Side-chain swaps in a minibinder against a DUF4292 domain-containing protein

The starting design was a three-helix minibinder of 69 residues, directed against a DUF4292 domain-containing protein from Prevotellaceae, possibly one domain of it. All structures and changes in binding were computed, and none was checked by experiment.

Target sequence: MRTLRLLSVTACMAALMLATSCSSSKGLGRQRGDQQSEQTANQSKKKSSSASFAAQTSDLTDSVQRQTFLQHVNDNAQFARFITSKIKFSVEVGNQQMTLTGNLKMKRDDVIRLQLMAFGFVEAGRLEFTPDYVLIIDRINKQYLKVPYSQLDFLRNSNIDFYVLQSLFWNELFQPGKTRLLDSHLKSFRAEAGADDDVVIALEDGKLSYRWLADHSEAQVKMANIKYEDKYRGNYQLNWDYEDFRKEDGRSKAFPMTHKVIFNTPKKDIKFDMVLNYLGSEDNWETRTELSGKYRQVEIDEILRRFMAL

Starting binder: FDNAEEFRESGLPPGELLREFFELYRMALEDLADDDDDSEEAREELERNFRRALRQLLRYIRDNEDDDD

A model of the two together, with the target as the first chain:
Amino acid sequence: MRTLRLLSVTACMAALMLATSCSSSKGLGRQRGDQQSEQTANQSKKKSSSASFAAQTSDLTDSVQRQTFLQHVNDNAQFARFITSKIKFSVEVGNQQMTLTGNLKMKRDDVIRLQLMAFGFVEAGRLEFTPDYVLIIDRINKQYLKVPYSQLDFLRNSNIDFYVLQSLFWNELFQPGKTRLLDSHLKSFRAEAGADDDVVIALEDGKLSYRWLADHSEAQVKMANIKYEDKYRGNYQLNWDYEDFRKEDGRSKAFPMTHKVIFNTPKKDIKFDMVLNYLGSEDNWETRTELSGKYRQVEIDEILRRFMAL
Amino acid sequence: FDNAEEFRESGLPPGELLREFFELYRMALEDLADDDDDSEEAREELERNFRRALRQLLRYIRDNEDDDD
Repeated sequence: MRTLRLLSVTACMAALMLATSCSSSKGLGRQRGDQQSEQTANQSKKKSSSASFAAQTSDLTDSVQRQTFLQHVNDNAQFARFITSKIKFSVEVGNQQMTLTGNLKMKRDDVIRLQLMAFGFVEAGRLEFTPDYVLIIDRINKQYLKVPYSQLDFLRNSNIDFYVLQSLFWNELFQPGKTRLLDSHLKSFRAEAGADDDVVIALEDGKLSYRWLADHSEAQVKMANIKYEDKYRGNYQLNWDYEDFRKEDGRSKAFPMTHKVIFNTPKKDIKFDMVLNYLGSEDNWETRTELSGKYRQVEIDEILRRFMAL
Repeated sequence: FDNAEEFRESGLPPGELLREFFELYRMALEDLADDDDDSEEAREELERNFRRALRQLLRYIRDNEDDDD
């Protein structure tokens, strides 16, 4: 009994960790320094082999060609109002690793929902993101947390709201503070040729750095990265990799069926993977969760204590 | 999707896994009864999913305890 409840609570807490990771950290930046030095050494090896590709993409310094490419990336977004799927969800925190099946249900501009199943047949936990709040439900222990985005330190510090999360899940380029990118907004982005067919897209906003990796030929976003750097609050990084792009029947655009996310915080690193089994557009479901009176609202601090015990 | 990985990660012996399955099923039935969403369709879907998961568990148990043939 307790072991299965810990599994379900840990899965819910891992998903909660996208939201609650910085409460009282001191001097925990050492791990990031080591990672930076390894990446620098690896970068030097790629420059010698990309001369022919550099010629194909070197003209991104031209503002018209850069704007045209960014427009192509922006136009390559999903236009569906719904994305639904069955998922396999894996999470790794410290020495803990678990894999669950579940459901993904999204309605554009309305809700993102992850339903996490215990042993594939009972919903053990639920994450629900709306424009107004984050809802985290533990069905095993009959507990929930419902809070605005501003009460969750990482989301607040990284300027992540519902529309940023939606762009990440929907594999779209984004600018924080915008629900839709217009052509005039694209002037704020930089784009530079990378190795092979890659293009690095960048946006800076104070202590926040946004990076995307896209294919020049497909105008397809393969990676999104959000980095927050602060002397006192610490450094945070979210990296979202997209793989296994498939074009399902009736859809005009390919969609990534594998999502690999790494969330680096001063206290703990979290890794989760989400694999979609298919792309559906089911529209017959309730977009807001209602809980019975048996559920008790918990405080953010209680959830953080459970997470830190991992 | 196959639940074998989740069964292994649980670390529970087969008897405890079976008991936990029925406890989870009982919990899920209680949750349906408490919600305004309680419907015959919702109960049938829960039962179908439980039967599918139980068959996978029984196969997992058999495949990992063949010593007692």

All three helices gathered around target Phe119 and Phe121. At one end, binder Phe1 rested on the strand carrying target Lys86 to Lys88, while helix 1 ran along target Met98 to Leu100. Further along helix 2, binder Asp31 and Asp34 formed salt bridges with target Lys142 and Lys294, respectively. Each trial altered the best design so far, called the template, which changed only when a variant outperformed it.

Trial 1. The combination p.Asn3Ile/p.Phe7Tyr/p.Ala28Trp was predicted to be detrimental to binding relative to the template. In the binder's opening loop, Ile3 still touched target Phe119 but lacked the hydrogen bond Asn3 had made to its backbone. Binder Tyr7 and Trp28 added bulk without finding new partners. No single swap could be blamed.

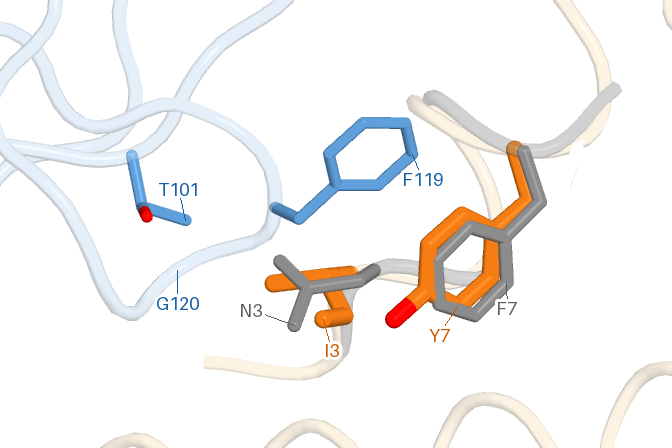
The swaps p.Asn3Ile/p.Phe7Tyr near target Thr101, Phe119 and Gly120, with old side chains gray, new ones orange and target residues blue. The close-ups each come from a single predicted structure, whose polar contacts are dashed; the text goes by what most predictions agree on, which may be fewer bonds.

Trial 2. For p.Glu5Tyr/p.Leu24Phe/p.Asn49Lys, predicted affinity fell below the template's. In binder helix 2, Phe24 reached further than leucine, adding target Ala118 and Ile140, and binder Lys49 stayed against target Phe121. However, binder Tyr5 could only lean on target Lys88, where glutamate had formed a salt bridge. That loss may have outweighed the extra packing.

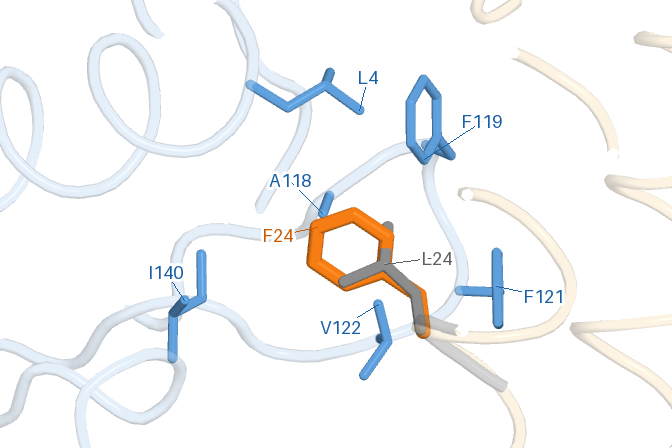
The swap p.Leu24Phe among target Ala118, Phe119, Phe121, Val122 and Ile140.

Trial 3. Modelled binding after p.Glu6Leu/p.Leu24Arg/p.Leu46Val was far weaker, and the variant could not be placed reliably. Binder Glu6 had hydrogen-bonded to the backbone of target Phe119, Leu24 had nestled among target Phe119, Phe121 and Val122, and Leu46 had only grazed target Phe121. Removing a polar anchor and putting charge into a hydrophobic patch were both plausible causes.

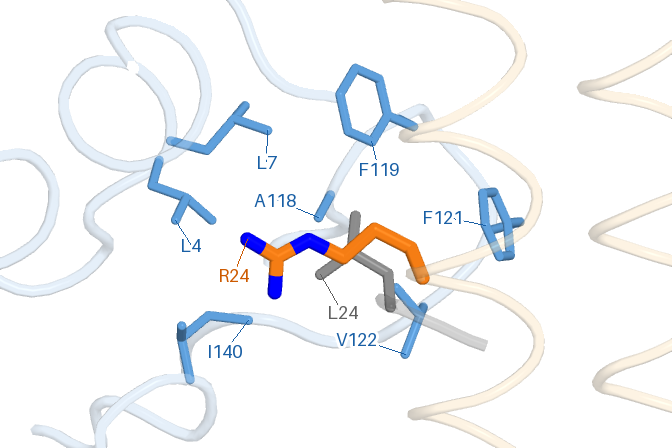
The swap p.Leu24Arg with target Phe119, Phe121, Val122 and Ile140.

Trial 4. When p.Glu9Gln/p.Asp34Met/p.Phe50His was introduced into the template, predicted binding declined. Binder Gln9 bonded to the backbone of target Gln97 and Thr99, but lost glutamate's additional hydrogen bond to Thr99. Binder Met34 gave up the salt bridge with target Lys294, and His50 offered target Phe121 a more polar ring. Any of these could have contributed.

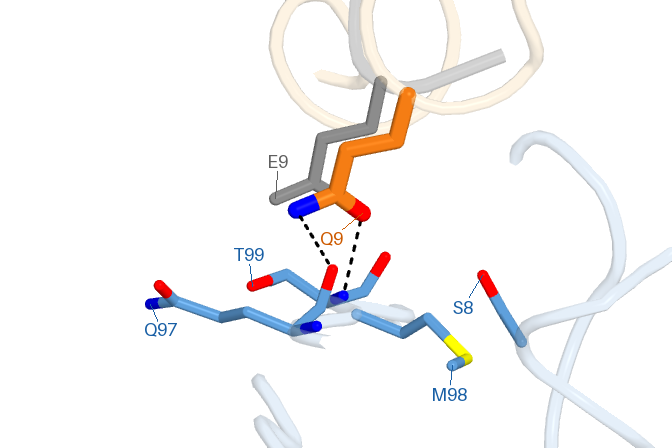
The swap p.Glu9Gln beside target Gln97, Met98 and Thr99.

Trial 5. Relative to the template, p.Phe1Asn/p.Phe7Trp/p.Met27Tyr weakened the computed association. Binder Phe1 had covered target Lys86, Ile87, Lys88, Thr101 and Asn277, whereas the small, polar Asn1 held no lasting contact. Binder Trp7 and Tyr27 retained target Phe119 and Ile140, respectively, making the missing terminal ring a likely, though unproven, cause.

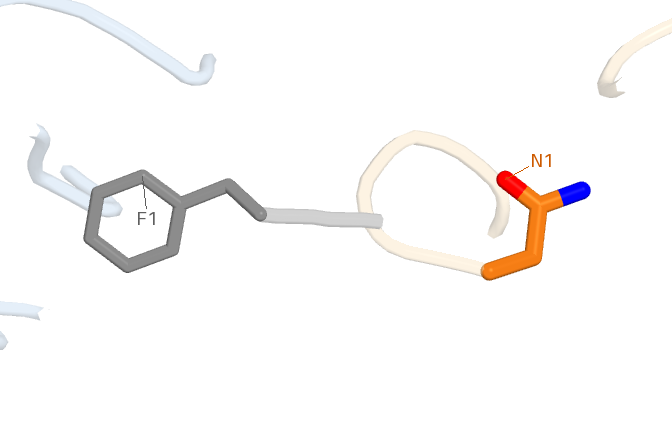
The swap p.Phe1Asn, with the old binder laid onto the new pose and no target residue near enough to draw.

Trial 6. The binder bearing p.Ser10Asp was predicted to engage the target less tightly than the template did. In binder helix 1, Ser10 had merely brushed target Phe119; aspartate pressed against it and formed a salt bridge with target Arg5. The cost of placing a carboxylate beside a hydrophobic ring may have exceeded the benefit of the ion pair.

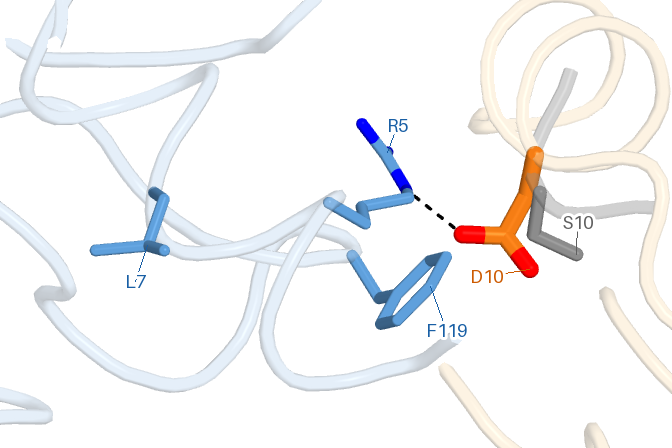
The swap p.Ser10Asp with target Arg5, Leu7 and Phe119.

Trial 7. The swap p.Asn3Gly was predicted to be roughly neutral for binding. Glycine surrendered the packing and backbone hydrogen bond at target Phe119, while binder Phe1 shifted from target Ile87, Lys88 and Asn277 toward Phe119 and Gly120. The loop seemed able to compensate, but the template kept Asn3.

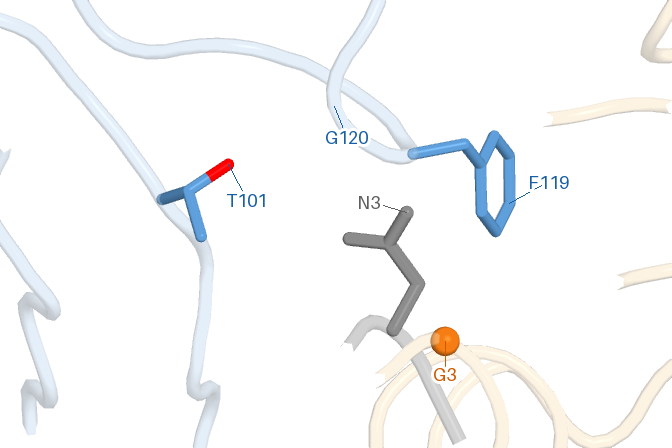
The swap p.Asn3Gly near target Thr101, Phe119 and Gly120.

Trial 8. For p.Phe21Leu, computed affinity stayed about level with the template's, and the swap was not retained. In binder helix 2, Phe21 had touched both target Phe119 and Phe121, whereas leucine reached only Phe119. An aromatic ring was apparently unnecessary here.

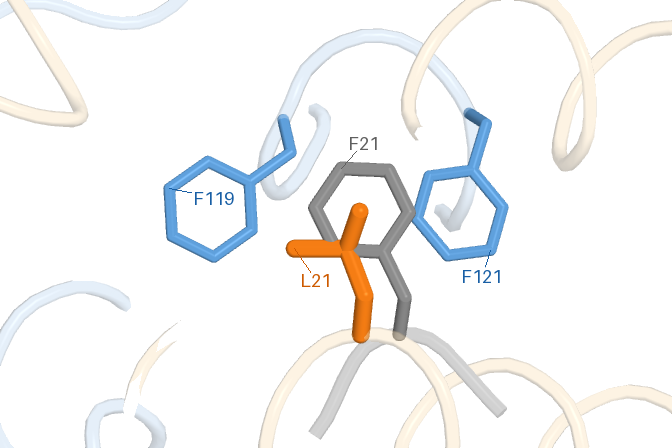
The swap p.Phe21Leu beside target Phe119 and Phe121.

Trial 9. Predicted binding after p.Phe21Ser was stronger, and this variant became the template. Like leucine, serine kept target Phe119 and let go of Phe121. Elsewhere, binder Asp2 gained a salt bridge with target Lys88, binder Glu6 reached target Ala118, and binder Asn3 moved its hydrogen bond from target Phe119 to Thr101. A side chain smaller than leucine may have let the binder settle more favorably.

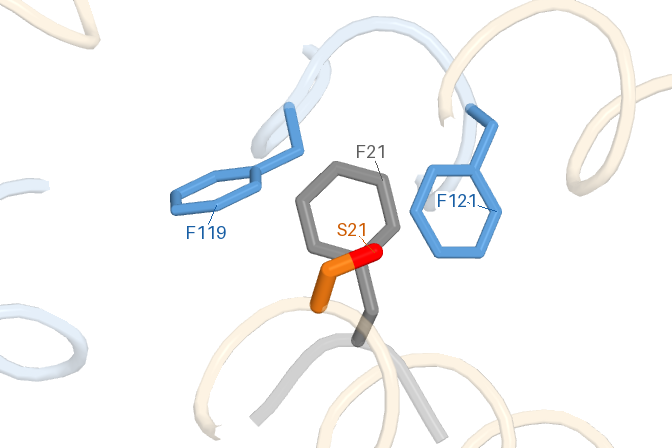
The swap p.Phe21Ser beside target Phe119 and Phe121.

Trial 10. When p.Glu9Lys/p.Leu24Met/p.Phe50Trp entered the new template, modelled binding declined sharply, leaving no dependable arrangement of the complex. Binder Glu9 had hydrogen-bonded to target Thr99, while binder Leu24 and Phe50 had both rested on target Phe121. Charge reversal at the strand or crowding around that ring could have been responsible.

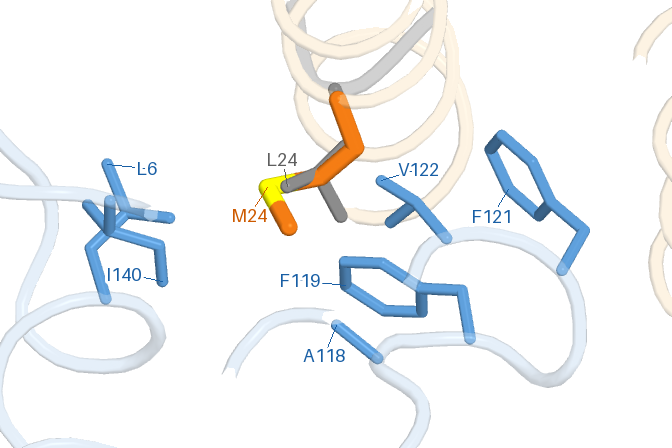
The swap p.Leu24Met with target Ala118, Phe119, Phe121 and Val122.

Trial 11. Relative to the template, p.Asn3His/p.Asp34Glu/p.Ala53His greatly weakened the predicted association. Binder Glu34 preserved the salt bridge with target Lys294, and both histidines gained contact with target Phe119. Yet binder His3 lost the hydrogen bond to target Thr101, and the links from binder Asp2 to target Lys88 and binder Glu6 to target Ala118 disappeared. The added rings may have displaced the binder.

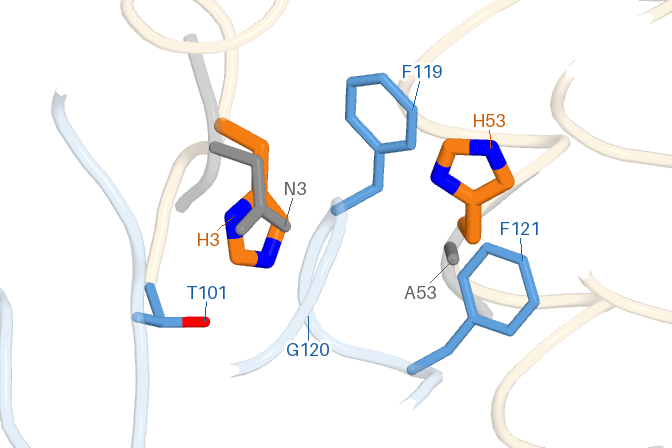
The swaps p.Asn3His/p.Ala53His around target Thr101, Phe119, Gly120 and Phe121.

Trial 12. The binder bearing p.Glu5Lys/p.Ser21Val/p.Asp31Tyr was expected to engage the target far less tightly than the template did. Binder Lys5 lost the salt bridge with target Lys88, and binder Tyr31 traded bridges with target Lys142 and Lys294 for packing on Arg139. Binder Val21 regained target Phe121. Removing acids opposite these lysines was probably costly, although the swaps were not separated.

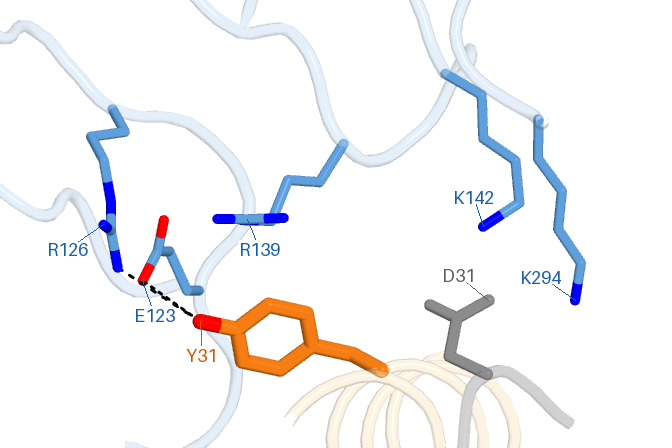
The swap p.Asp31Tyr near target Arg139, Lys142 and Lys294.

Trial 13. The swap p.Glu6Asn was predicted to be strongly detrimental to binding. In helix 1, asparagine kept target Leu100 and the backbone hydrogen bond to Phe119, but no longer reached Ala118. Binder Glu20 and Ser21 also slipped off target Phe119. Since the bond survived, glutamate's length or charge appeared to matter as well.

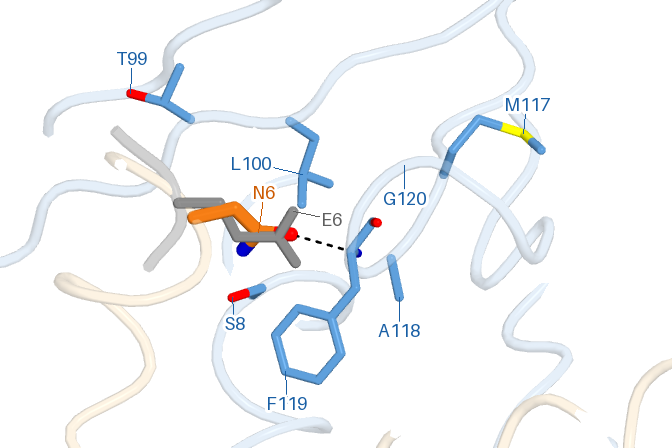
The swap p.Glu6Asn with target Leu100, Ala118 and Phe119.

Trial 14. For p.Asn3Phe/p.Ser10Thr/p.Glu20Leu, predicted affinity fell steeply. Binder Phe3 exchanged a hydrogen bond to target Thr101 for packing on Thr101, Phe119 and Gly120. Binder Thr10 gained target Phe119, and binder Leu20 added target Leu6. As in trial 11, binder Asp2 and Glu6 lost target Lys88 and Ala118, respectively, suggesting that a ring at binder position 3 disturbed the fit.

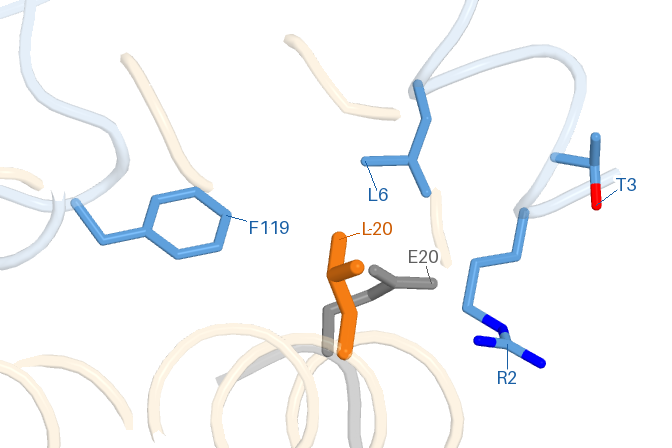
The swap p.Glu20Leu near target Arg2, Thr3, Leu6 and Phe119.

Trial 15. Computed binding after p.Tyr25Ile was much weaker. This helix 2 position touched target Phe121 both before and after, so the local contact did not explain the loss. Binder Asp2 and Glu6 again parted from target Lys88 and Ala118, hinting that the flat tyrosine ring supported a seating that branched isoleucine could not.

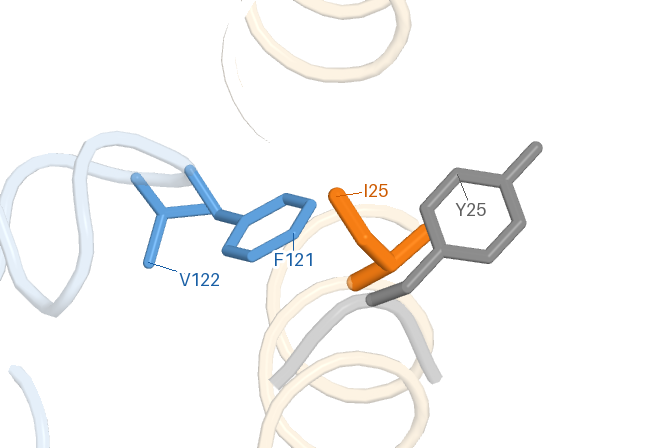
The swap p.Tyr25Ile beside target Phe121 and Val122.

Trial 16. When p.Glu6Ala/p.Phe7Val/p.Asn49Leu was introduced, predicted binding declined severely, and the binder's position became uncertain. Binder Glu6 and Phe7 had both engaged target Phe119, whereas binder Asn49 had scarcely met target Phe121. Shortening the two helix 1 side chains probably removed support for the target loop, consistent with trial 13.

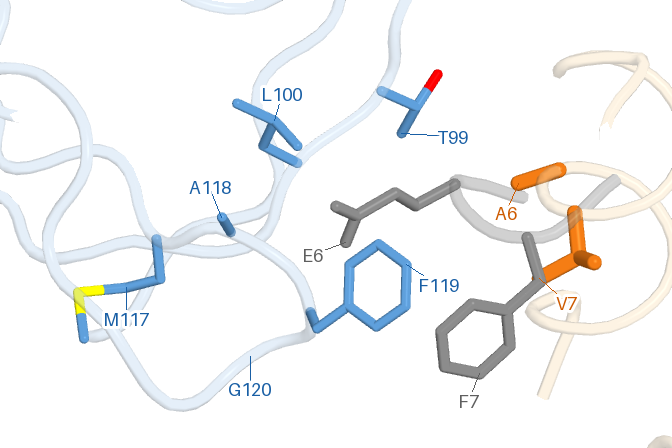
The swaps p.Glu6Ala/p.Phe7Val near target Leu100, Ala118 and Phe119, with the variant laid onto the earlier design's pose.

Trial 17. Relative to the template, p.Pro14Ala/p.Glu20Leu/p.Ala53Ser strengthened the predicted association, and all three swaps were kept. In helix 3, binder Ser53 stayed against target Phe121 and added a hydrogen bond to the backbone of target Phe119. Binder Leu20 offered target Leu6 and Phe119 a nonpolar partner, while binder position 14 remained outside the interface. Credit could not be divided, particularly as Leu20 had made the same contacts in trial 14.

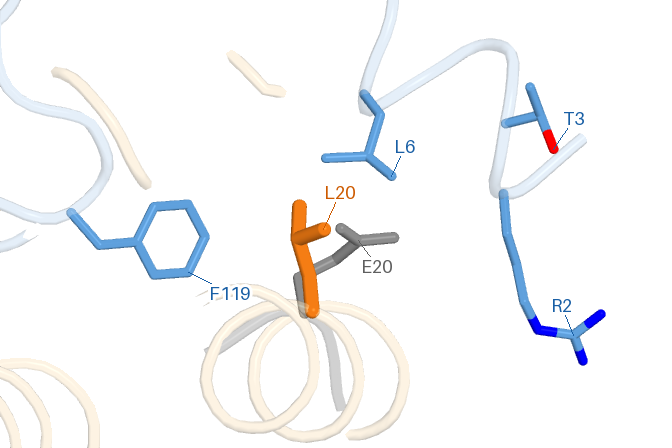
The swap p.Glu20Leu near target Arg2, Thr3, Leu6 and Phe119.

The best design overall thus carried p.Pro14Ala/p.Glu20Leu/p.Phe21Ser/p.Ala53Ser. It was predicted to bind far better than the starting design, with a confidently modelled interface.

Final binder: FDNAEEFRESGLPAGELLRLSFELYRMALEDLADDDDDSEEAREELERNFRRSLRQLLRYIRDNEDDDD

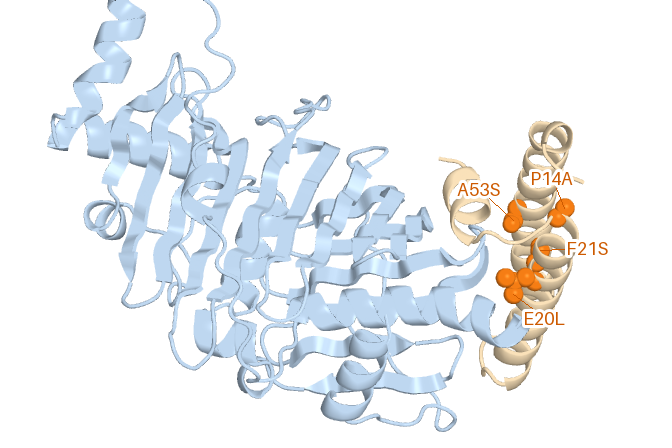
The whole final complex, with the target pale blue, the binder pale orange and side chains differing from the start as orange spheres.

The predictions favored a binder that enclosed target Phe119 and Phe121 without crowding them. Single swaps supported glutamate at binder position 6, tyrosine at 25 and a small serine at 21. Less directly, the trials favored hydrophobic packing from binder Phe1, Phe7, Leu20, Leu24 and Phe50, hydrogen bonds from binder Glu9 and Ser53 to the target backbone, and acids at binder positions 2, 5, 31 and 34 facing target Lys88, Lys142 and Lys294. They argued against aspartate at binder position 10 and, within combinations, against rings at 3 or 53, arginine at 24 and reversal of the interface acids. Additional contacts alone did not ensure stronger predicted binding.